Biochemist: The target is an ASCH domain-containing protein from Bacteroidales.

Target sequence: MTTQEKEKTVVITLAKKFFAKHISSGKNTNFRKHLEEGRKIHTIRSNYDMWSHDINKINNGGYVLSIRQWQDKPYRSRQEEIKRLSKVGYERITMEYNPDTKEIKAIINGRQYLDVRKIAENDGLRWEDFTDWFFGQGMKKTLFQGIIIHFTDFRYQR

Starting minibinder: MKIKVKDEIDLINNIEYVGEKSNDKKELVKNIKKLIKAVLKSKGKVSAEKAIEMLELEGLDAGLDEVKEYLKK

Predicted complex (target, then binder):
Amino acid sequence: MTTQEKEKTVVITLAKKFFAKHISSGKNTNFRKHLEEGRKIHTIRSNYDMWSHDINKINNGGYVLSIRQWQDKPYRSRQEEIKRLSKVGYERITMEYNPDTKEIKAIINGRQYLDVRKIAENDGLRWEDFTDWFFGQGMKKTLFQGIIIHFTDFRYQR
Amino acid sequence: MKIKVKDEIDLINNIEYVGEKSNDKKELVKNIKKLIKAVLKSKGKVSAEKAIEMLELEGLDAGLDEVKEYLKK
């Protein structure tokens, strides 16, 4: 424990490489670069209750979001903080994937959002990488429920 | 926060929780044990075998050897 822990943090990690069963497995995600360039303006996670609770602590003051990457193997190397935010937004998202058409339908905060490819762009991913991340053959699912964690003031449903 | 696992969606969410709330191997092992305990309390609604498979898939294998010893108890 150090005195730095008086500045309370919520940690979120961004993968450096695509996971083992992804179509781009082993390749660099470039999330840090895309974050620094302002192209990656959010990340999408599954656990709405955990993240909304933690983000509310940030926005109520006293906590900051620490965006980090593992320098090497996760849990076996140091984390590097790549960005720090004192204001973070969120929106609820459900995505439904049709494996026959390869289309995704997105519901954000209870209302359909039609420009789904924009969601992938804002997540800092090519469409094919985004689709495979959530609905690839390793997962064999057609439903994702979770949270968009906004790094900027942009919102899908104003 | 308590870990409850009543279905596969809860499992996915709690695996994410464990990964994000663990900053080193010691914390990871501790939190995986809490997850497996919750899976065992599900009385077969979610299997421990499935939970271990998904933990490996998510790259949380750093803590699995000690967890496998825990399951032998």
């Amino acid at each position: 424990m150090t005195t730095q822990e008086k500045e309370k943090t919520v940690v979120i990690t961004l993968a450096k490489k695509f996971f083992a069963k992804h179509i781009s497995s082993g390749k660099n995600t470039n999330f840090r670069k895309h974050l620094e360039e302002g192209r990656k303006i959010h990340t999408i996670r599954s656990n709405y209750d955990m993240w909304s609770h933690d983000i509310n602590k940030i926005n109520n003051g006293g906590y900051v979001l620490s965006i980090r990457q593992w320098q090497d193997k996760p849990y076996r190397s140091r984390q590097e903080e790549i960005k720090r935010l004192s204001k973070v937004g969120y929106e609820r998202i459900t995505m439904e994937y049709n494996p026959d058409t390869k289309e995704i339908k997105a519901i954000i905060n209870g209302r359909q959002y039609l420009d789904v490819r924009k969601i992938a762009e804002n997540d800092g991913l090519r469409w094919e990488d985004f689709t495979d991340w959530f609905f690839g053959q390793g997962m064999k699912k057609t439903l994702f429920q979770g949270i968009i964690i906004h790094f900027t003031d942009f919102r899908y449903q104003r | 926060m308590k870990i409850k696992v009543k279905d596969e969606i809860d499992l996915i969410n709690n695996i994410e929780y464990v990964g994000e709330k663990s900053n080193d191997k010691k914390e990871l092992v501790k939190n995986i044990k809490k997850l497996i305990k919750a899976v065992l309390k599900s009385k077969g609604k979610v299997s421990a075998e499935k939970a271990i498979e998904m933990l490996e898939l998510e790259g949380l294998d750093a803590g699995l050897d000690e967890v496998k010893e825990y399951l032998k108890k």

None of these binders has been made or tested; all structures and binding effects are predictions.

True or false: changing the binder's glutamate 16, glycine 19 and leucine 28 to glutamine would boost predicted affinity. Glu16 packs against the target's Arg45 and Ser46 and hydrogen-bonds to Ser46, Asn47 and Trp51. Gly19's backbone bonds to the target's Tyr75, which Leu28 rests against.

Structural biologist: False; predicted affinity drops sharply, and no reliable bound arrangement emerges. Three interface positions change at once, so none can be singled out.

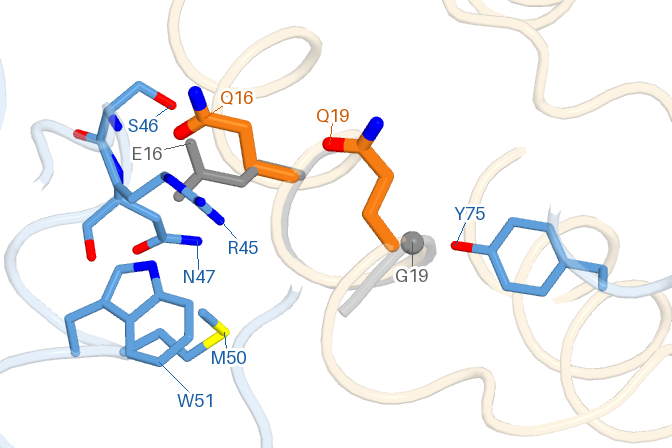
Glutamate 16 and glycine 19 to glutamine, overlaid on the earlier pose, with old side chains gray, new ones orange and target residues, including Ser46, Trp51 and Tyr75, blue. In every panel, a dashed line is a polar contact in that particular model; the text follows the consensus of the predictions, so the two can differ.

Biochemist: Before I order glutamate 20 to threonine, glutamate 58 to methionine and tyrosine 70 to phenylalanine, would they hurt binding? Glu20 contacts the target's Thr13, Arg45 and Trp51, Glu58 grazes its Met139, and Tyr70 makes no lasting contact.

Structural biologist: No, they help greatly in the prediction, and this becomes the running best. Thr20 gives up hydrogen bonds and a salt bridge but packs against the target's Met50 and Trp51, which may suit its methyl group. Met58 only brushes the target's Ser46, and Phe70 stays clear. This candidate alone cannot apportion the credit.

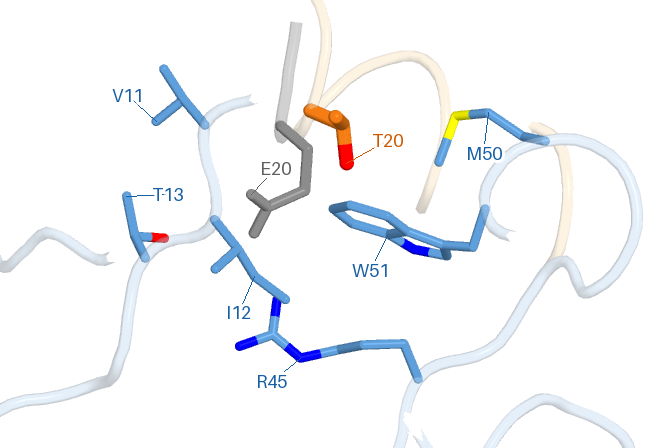
Glutamate 20 to threonine, with the target's Thr13, Arg45, Met50 and Trp51.

Biochemist: Should I prioritize lysine 34 to glutamate? Lys34, in the second helix, has no steady target contact.

Structural biologist: No, predicted binding falls steeply. Glu34 makes no contact either, but the binder's Lys21 loses its packing on the target's Met50, among other losses. The charge reversal may act indirectly; the contacts don't show how.

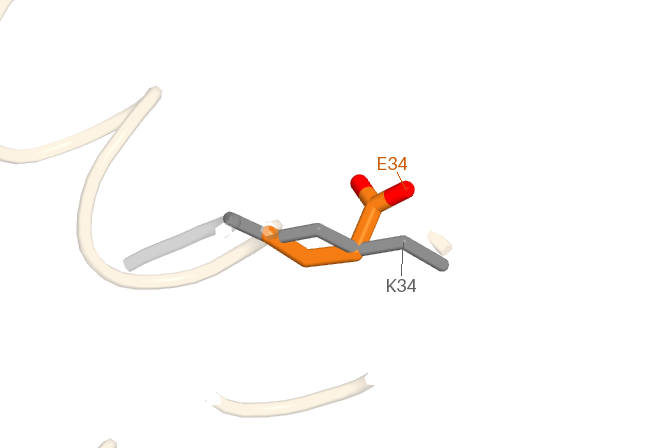
Lysine 34 to glutamate, with no target residue close enough to draw.

Biochemist: Is leucine 57 to methionine better, worse or the same as the running best? Leu57, in the third helix, nestles against the target's Phe19, Lys21, Gly138 and Met139.

Structural biologist: Much worse, as modelled. Met57 keeps those partners except Lys21, and the binder's Lys25 loses its backbone bond to the target's Tyr75. Branched leucine probably fits better than flexible methionine.

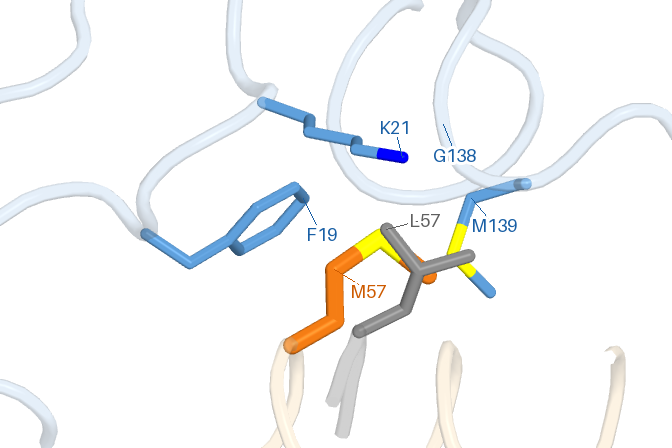
Leucine 57 to methionine, with the target's Phe19, Lys21, Gly138 and Met139.

Biochemist: How should isoleucine 9 to histidine, methionine 54 to valine and leucine 57 to asparagine rank together? Ile9 skims the target's Gln145 and Met54 its Met139, while Leu57 fills that patch by Phe19.

Structural biologist: Far below the running best in predicted binding, with no credible docking. Polar asparagine in a largely greasy patch is a plausible cause, but it isn't isolated.

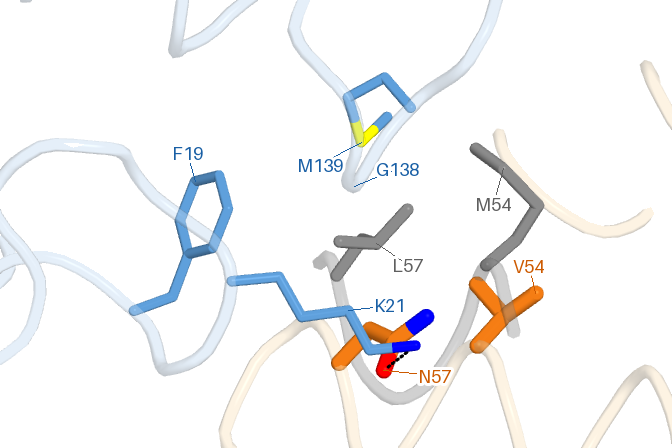
Leucine 57 to asparagine and methionine 54 to valine, near the target's Phe19 and Met139.

Biochemist: Would asparagine 23 to lysine, aspartate 24 to phenylalanine and lysine 50 to glutamine tighten or loosen the grip? Loop residues Asn23 and Asp24 lie at the edge of the target's Tyr75, Asn23 also near Trp70, and Lys50 grazes its Met139.

Structural biologist: Loosen it considerably, by prediction; the binder finds no dependable placement. Such faint contacts don't explain that, though the loop's shape might.

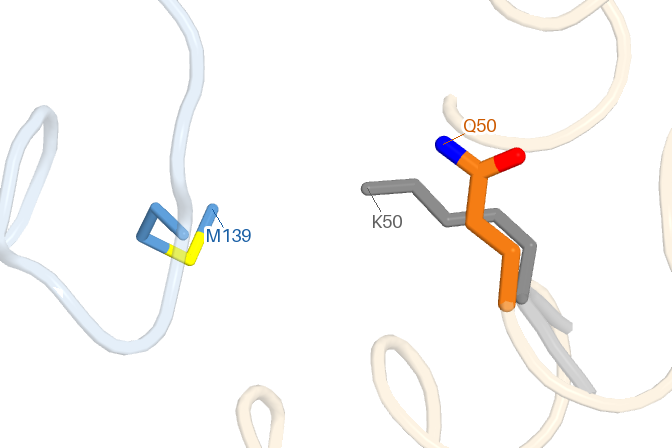
Lysine 50 to glutamine, overlaid on the earlier pose, beside the target's Met139.

Biochemist: True or false: leucine 28 to tryptophan would raise predicted affinity. Leu28, in the second helix, leans on the target's Tyr75.

Structural biologist: False; computed affinity goes far down. Trp28 still meets Tyr75, but the binder's Lys25 loses its backbone bond there, and the first helix shifts contacts from the target's Asn47 toward Ser46. The bulky ring probably nudges the binder out of position.

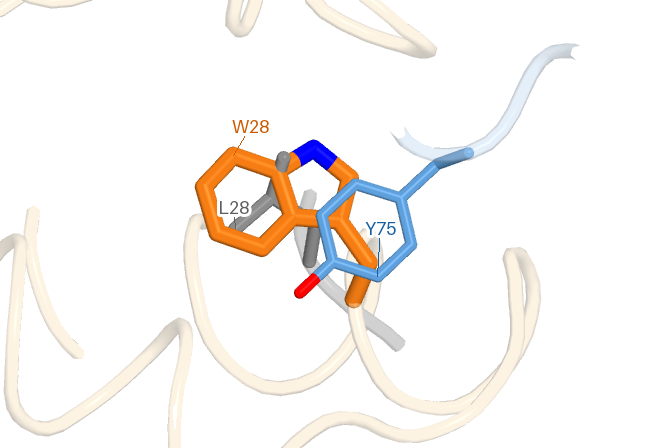
Leucine 28 to tryptophan, against the target's Tyr75.

Biochemist: Before I order leucine 28 to aspartate, at that same Tyr75 contact, would it hurt?

Structural biologist: Yes, predicted binding suffers badly, and no convincing complex forms. A short, charged side chain is probably a poor cover for an aromatic ring.

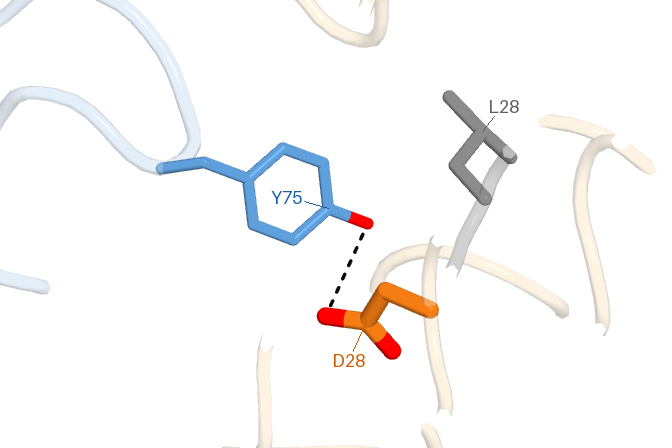
Leucine 28 to aspartate, beside the target's Tyr75.

Biochemist: Should I prioritize isoleucine 9 to valine, aspartate 24 to glutamate and glutamate 53 to lysine? The originals only brush the target's Gln145, Tyr75 and Gly138, respectively.

Structural biologist: No, expected binding plunges, and the placement is uncertain. Those light contacts offer no explanation.

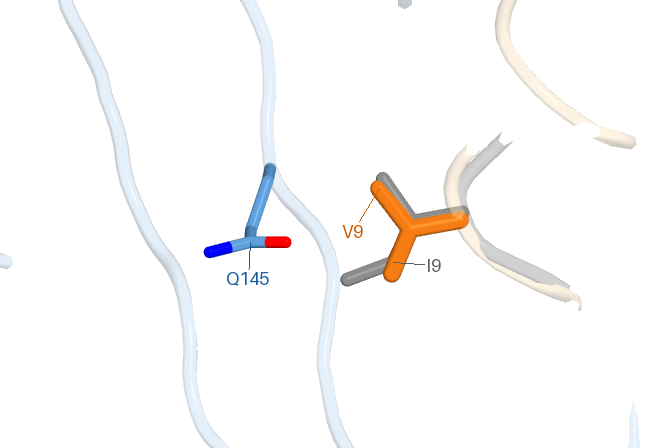
Isoleucine 9 to valine, overlaid on the earlier pose, near the target's Gln145.

Biochemist: Is isoleucine 12 to asparagine better, worse or the same? The binder's Ile12, in the first helix, packs against the target's Lys141.

Structural biologist: Far worse in the prediction, with no trustworthy bound structure. Lysine's stalk is hydrocarbon, so it probably prefers a nonpolar neighbour. Asparagine may also weaken the helix.

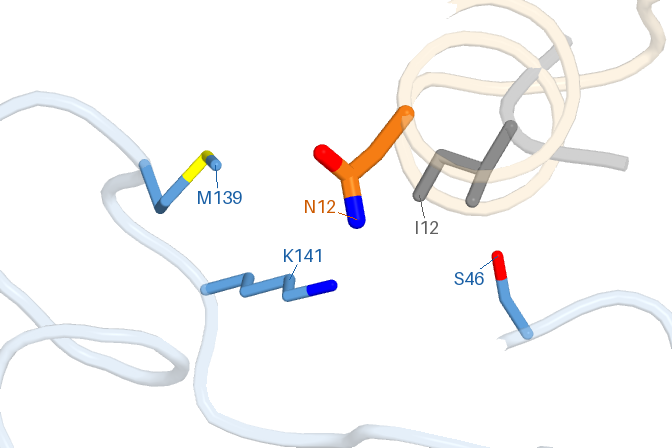
Isoleucine 12 to asparagine, with the target's Ser46, Met139 and Lys141.

Biochemist: Where do asparagine 23 to serine, aspartate 24 to proline and leucine 28 to arginine rank together? All three originals border the target's Tyr75, though only Leu28 packs against it.

Structural biologist: Far below the running best for predicted binding, without a settled position on the target. That fits a preference for leucine at 28, although the loop substitutions could contribute.

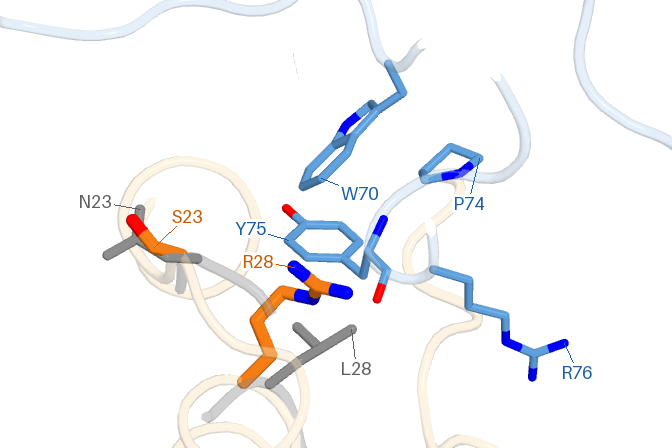
Leucine 28 to arginine and asparagine 23 to serine, overlaid on the earlier pose, near the target's Trp70, Tyr75 and Arg76.

Biochemist: Would glycine 63 to alanine tighten or loosen the grip? Gly63, in the fourth helix, has no lasting target contact.

Structural biologist: Tighten it, the prediction says, making this the running best. Ala63 makes no contact either, and the binder even loses Ala62's backbone bond to the target's Arg76 and Glu16's packing on its Trp51. The contacts don't explain the gain, but alanine favors helices more than glycine and may steady the fold.

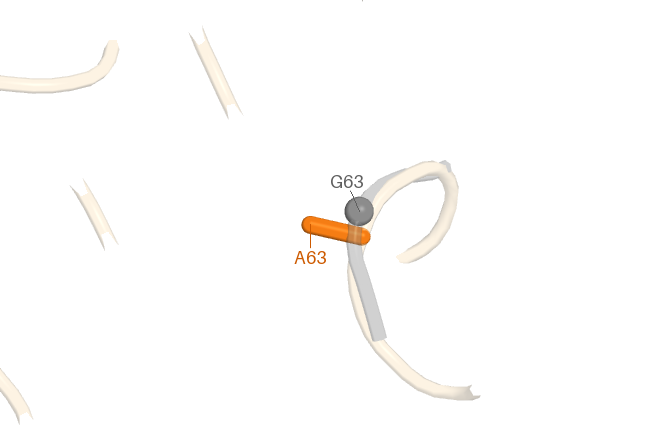
Glycine 63 to alanine, with no target residue close enough to draw.

Biochemist: True or false: returning threonine 20 to glutamate would boost predicted affinity. Thr20 sits against the target's Met50 and Trp51.

Structural biologist: False; modelled affinity drops sharply. Glu20 regains the salt bridge to the target's Arg45 and a bond to Thr13's backbone, but leaves Met50, and the binder's Asn13 and Glu16 lose contacts with the target's Asn47. This isolates threonine's value. Burying a carboxylate may cost more than its bonds repay.

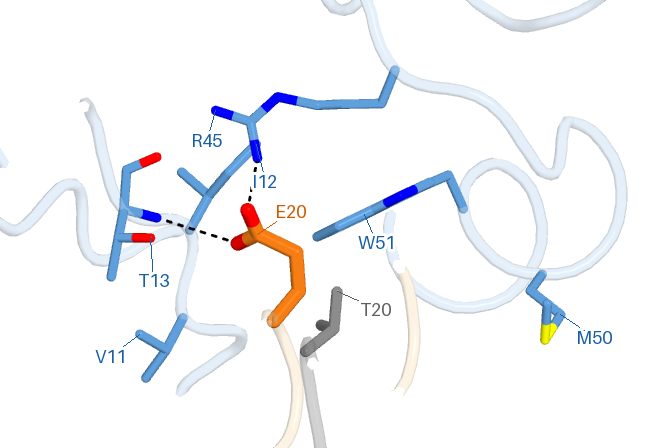
Threonine 20 to glutamate, with the target's Thr13, Arg45, Met50 and Trp51.

Biochemist: Before I order aspartate 24 to serine, would it hurt? Asp24 only skims the target's Tyr75.

Structural biologist: Yes, predicted binding suffers greatly. Ser24 brushes the target's Trp70 and Tyr75, while the binder's Lys25 loses its backbone bond to Tyr75 and its packing on Arg76. Aspartate may hold the loop so that its neighbour reaches them.

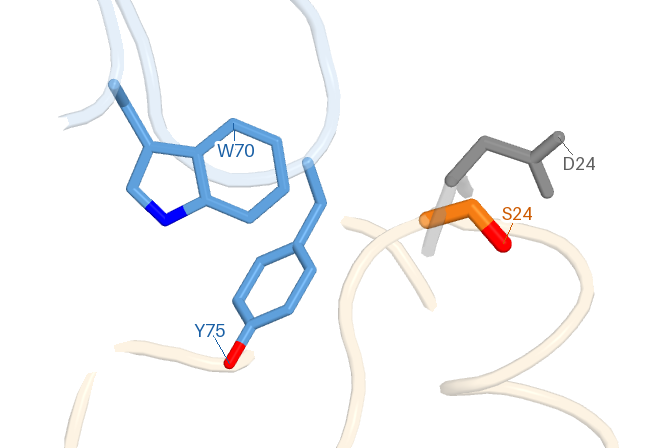
Aspartate 24 to serine, near the target's Trp70 and Tyr75.

Biochemist: Should I prioritize threonine 20 to glutamate with glutamate 53 to tyrosine and alanine 62 to glutamate? Thr20 packs against the target's Met50 and Trp51, Glu53 grazes its Gly138, and Ala62 its Pro74, Tyr75 and Arg76.

Structural biologist: No, computed binding falls a long way. Glu62 forms a salt bridge with the target's Arg76, and Tyr53 has no steady partner. Glu20 contacts the target's Ile12, Thr13 and Trp51 but again leaves Met50. That substitution was costly alone, and its companions don't rescue it.

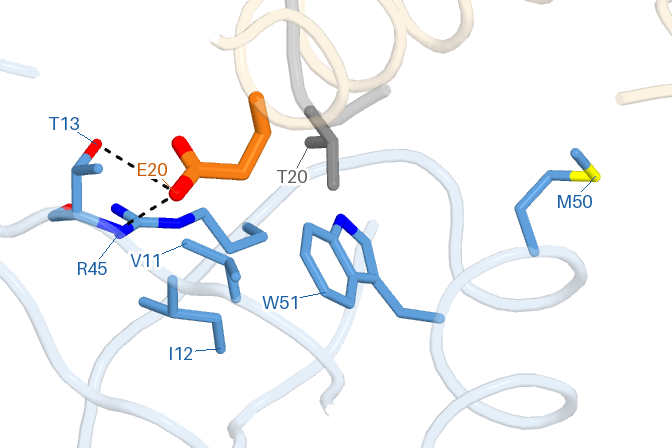
Threonine 20 to glutamate, with the target's Ile12, Thr13, Met50 and Trp51.

Biochemist: Is lysine 21 to glutamate, with aspartate 24 to glutamate and glutamate 53 to glutamine, better, worse or the same? The binder's Lys21 packs against the target's Met50 and pairs with its Asp54. Asp24 and Glu53 lightly touch its Tyr75 and Gly138.

Structural biologist: Much worse, by prediction, with no reliable docking. Glu21 would face Asp54 with like charge, a likely penalty, though losing Asp24 may matter too.

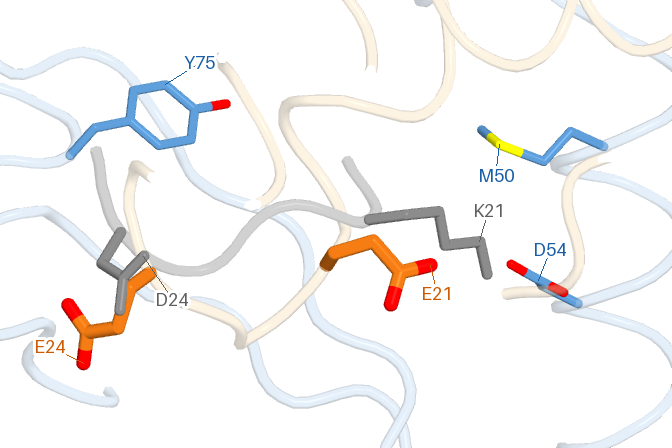
Lysine 21 and aspartate 24 to glutamate, overlaid on the earlier pose, with the target's Met50, Asp54 and Tyr75.

Biochemist: Which design is best overall?

Structural biologist: The one carrying glutamate 20 to threonine, glutamate 58 to methionine, glycine 63 to alanine and tyrosine 70 to phenylalanine. Its predicted binding is far better than the start's, with a confidently modelled interface.

Final sequence: MKIKVKDEIDLINNIEYVGTKSNDKKELVKNIKKLIKAVLKSKGKVSAEKAIEMLELMGLDAALDEVKEFLKK

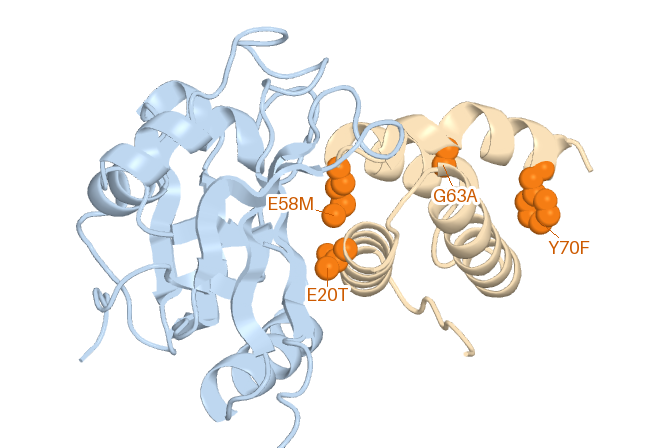
The final complex, target pale blue and binder pale orange, with side chains that differ from the start as orange spheres.

Biochemist: What does this target want from a binder?

Structural biologist: The predictions favor a first helix with nonpolar Ile12 on the target's Lys141 and small, uncharged Thr20 on its Met50 and Trp51. The binder's Asn13 and Glu16 supply polar contacts to the target's Asn47 and Trp51, while its Glu8 and Lys21 pair with the target's Lys141 and Asp54, though these four were never changed alone.

The target's Tyr75 takes backbone bonds from the binder's Gly19 and Lys25 and packing from Leu28 and Leu60. Leucine is also favored at binder position 57, against the target's Phe19 and Met139. At or beyond the interface's edge, the predictions favor Asp24, Lys34 and Ala63.

They argue against polar or bulkier replacements at 28 and 57, a polar residue at 12, and trading the packing at 20 for a salt bridge.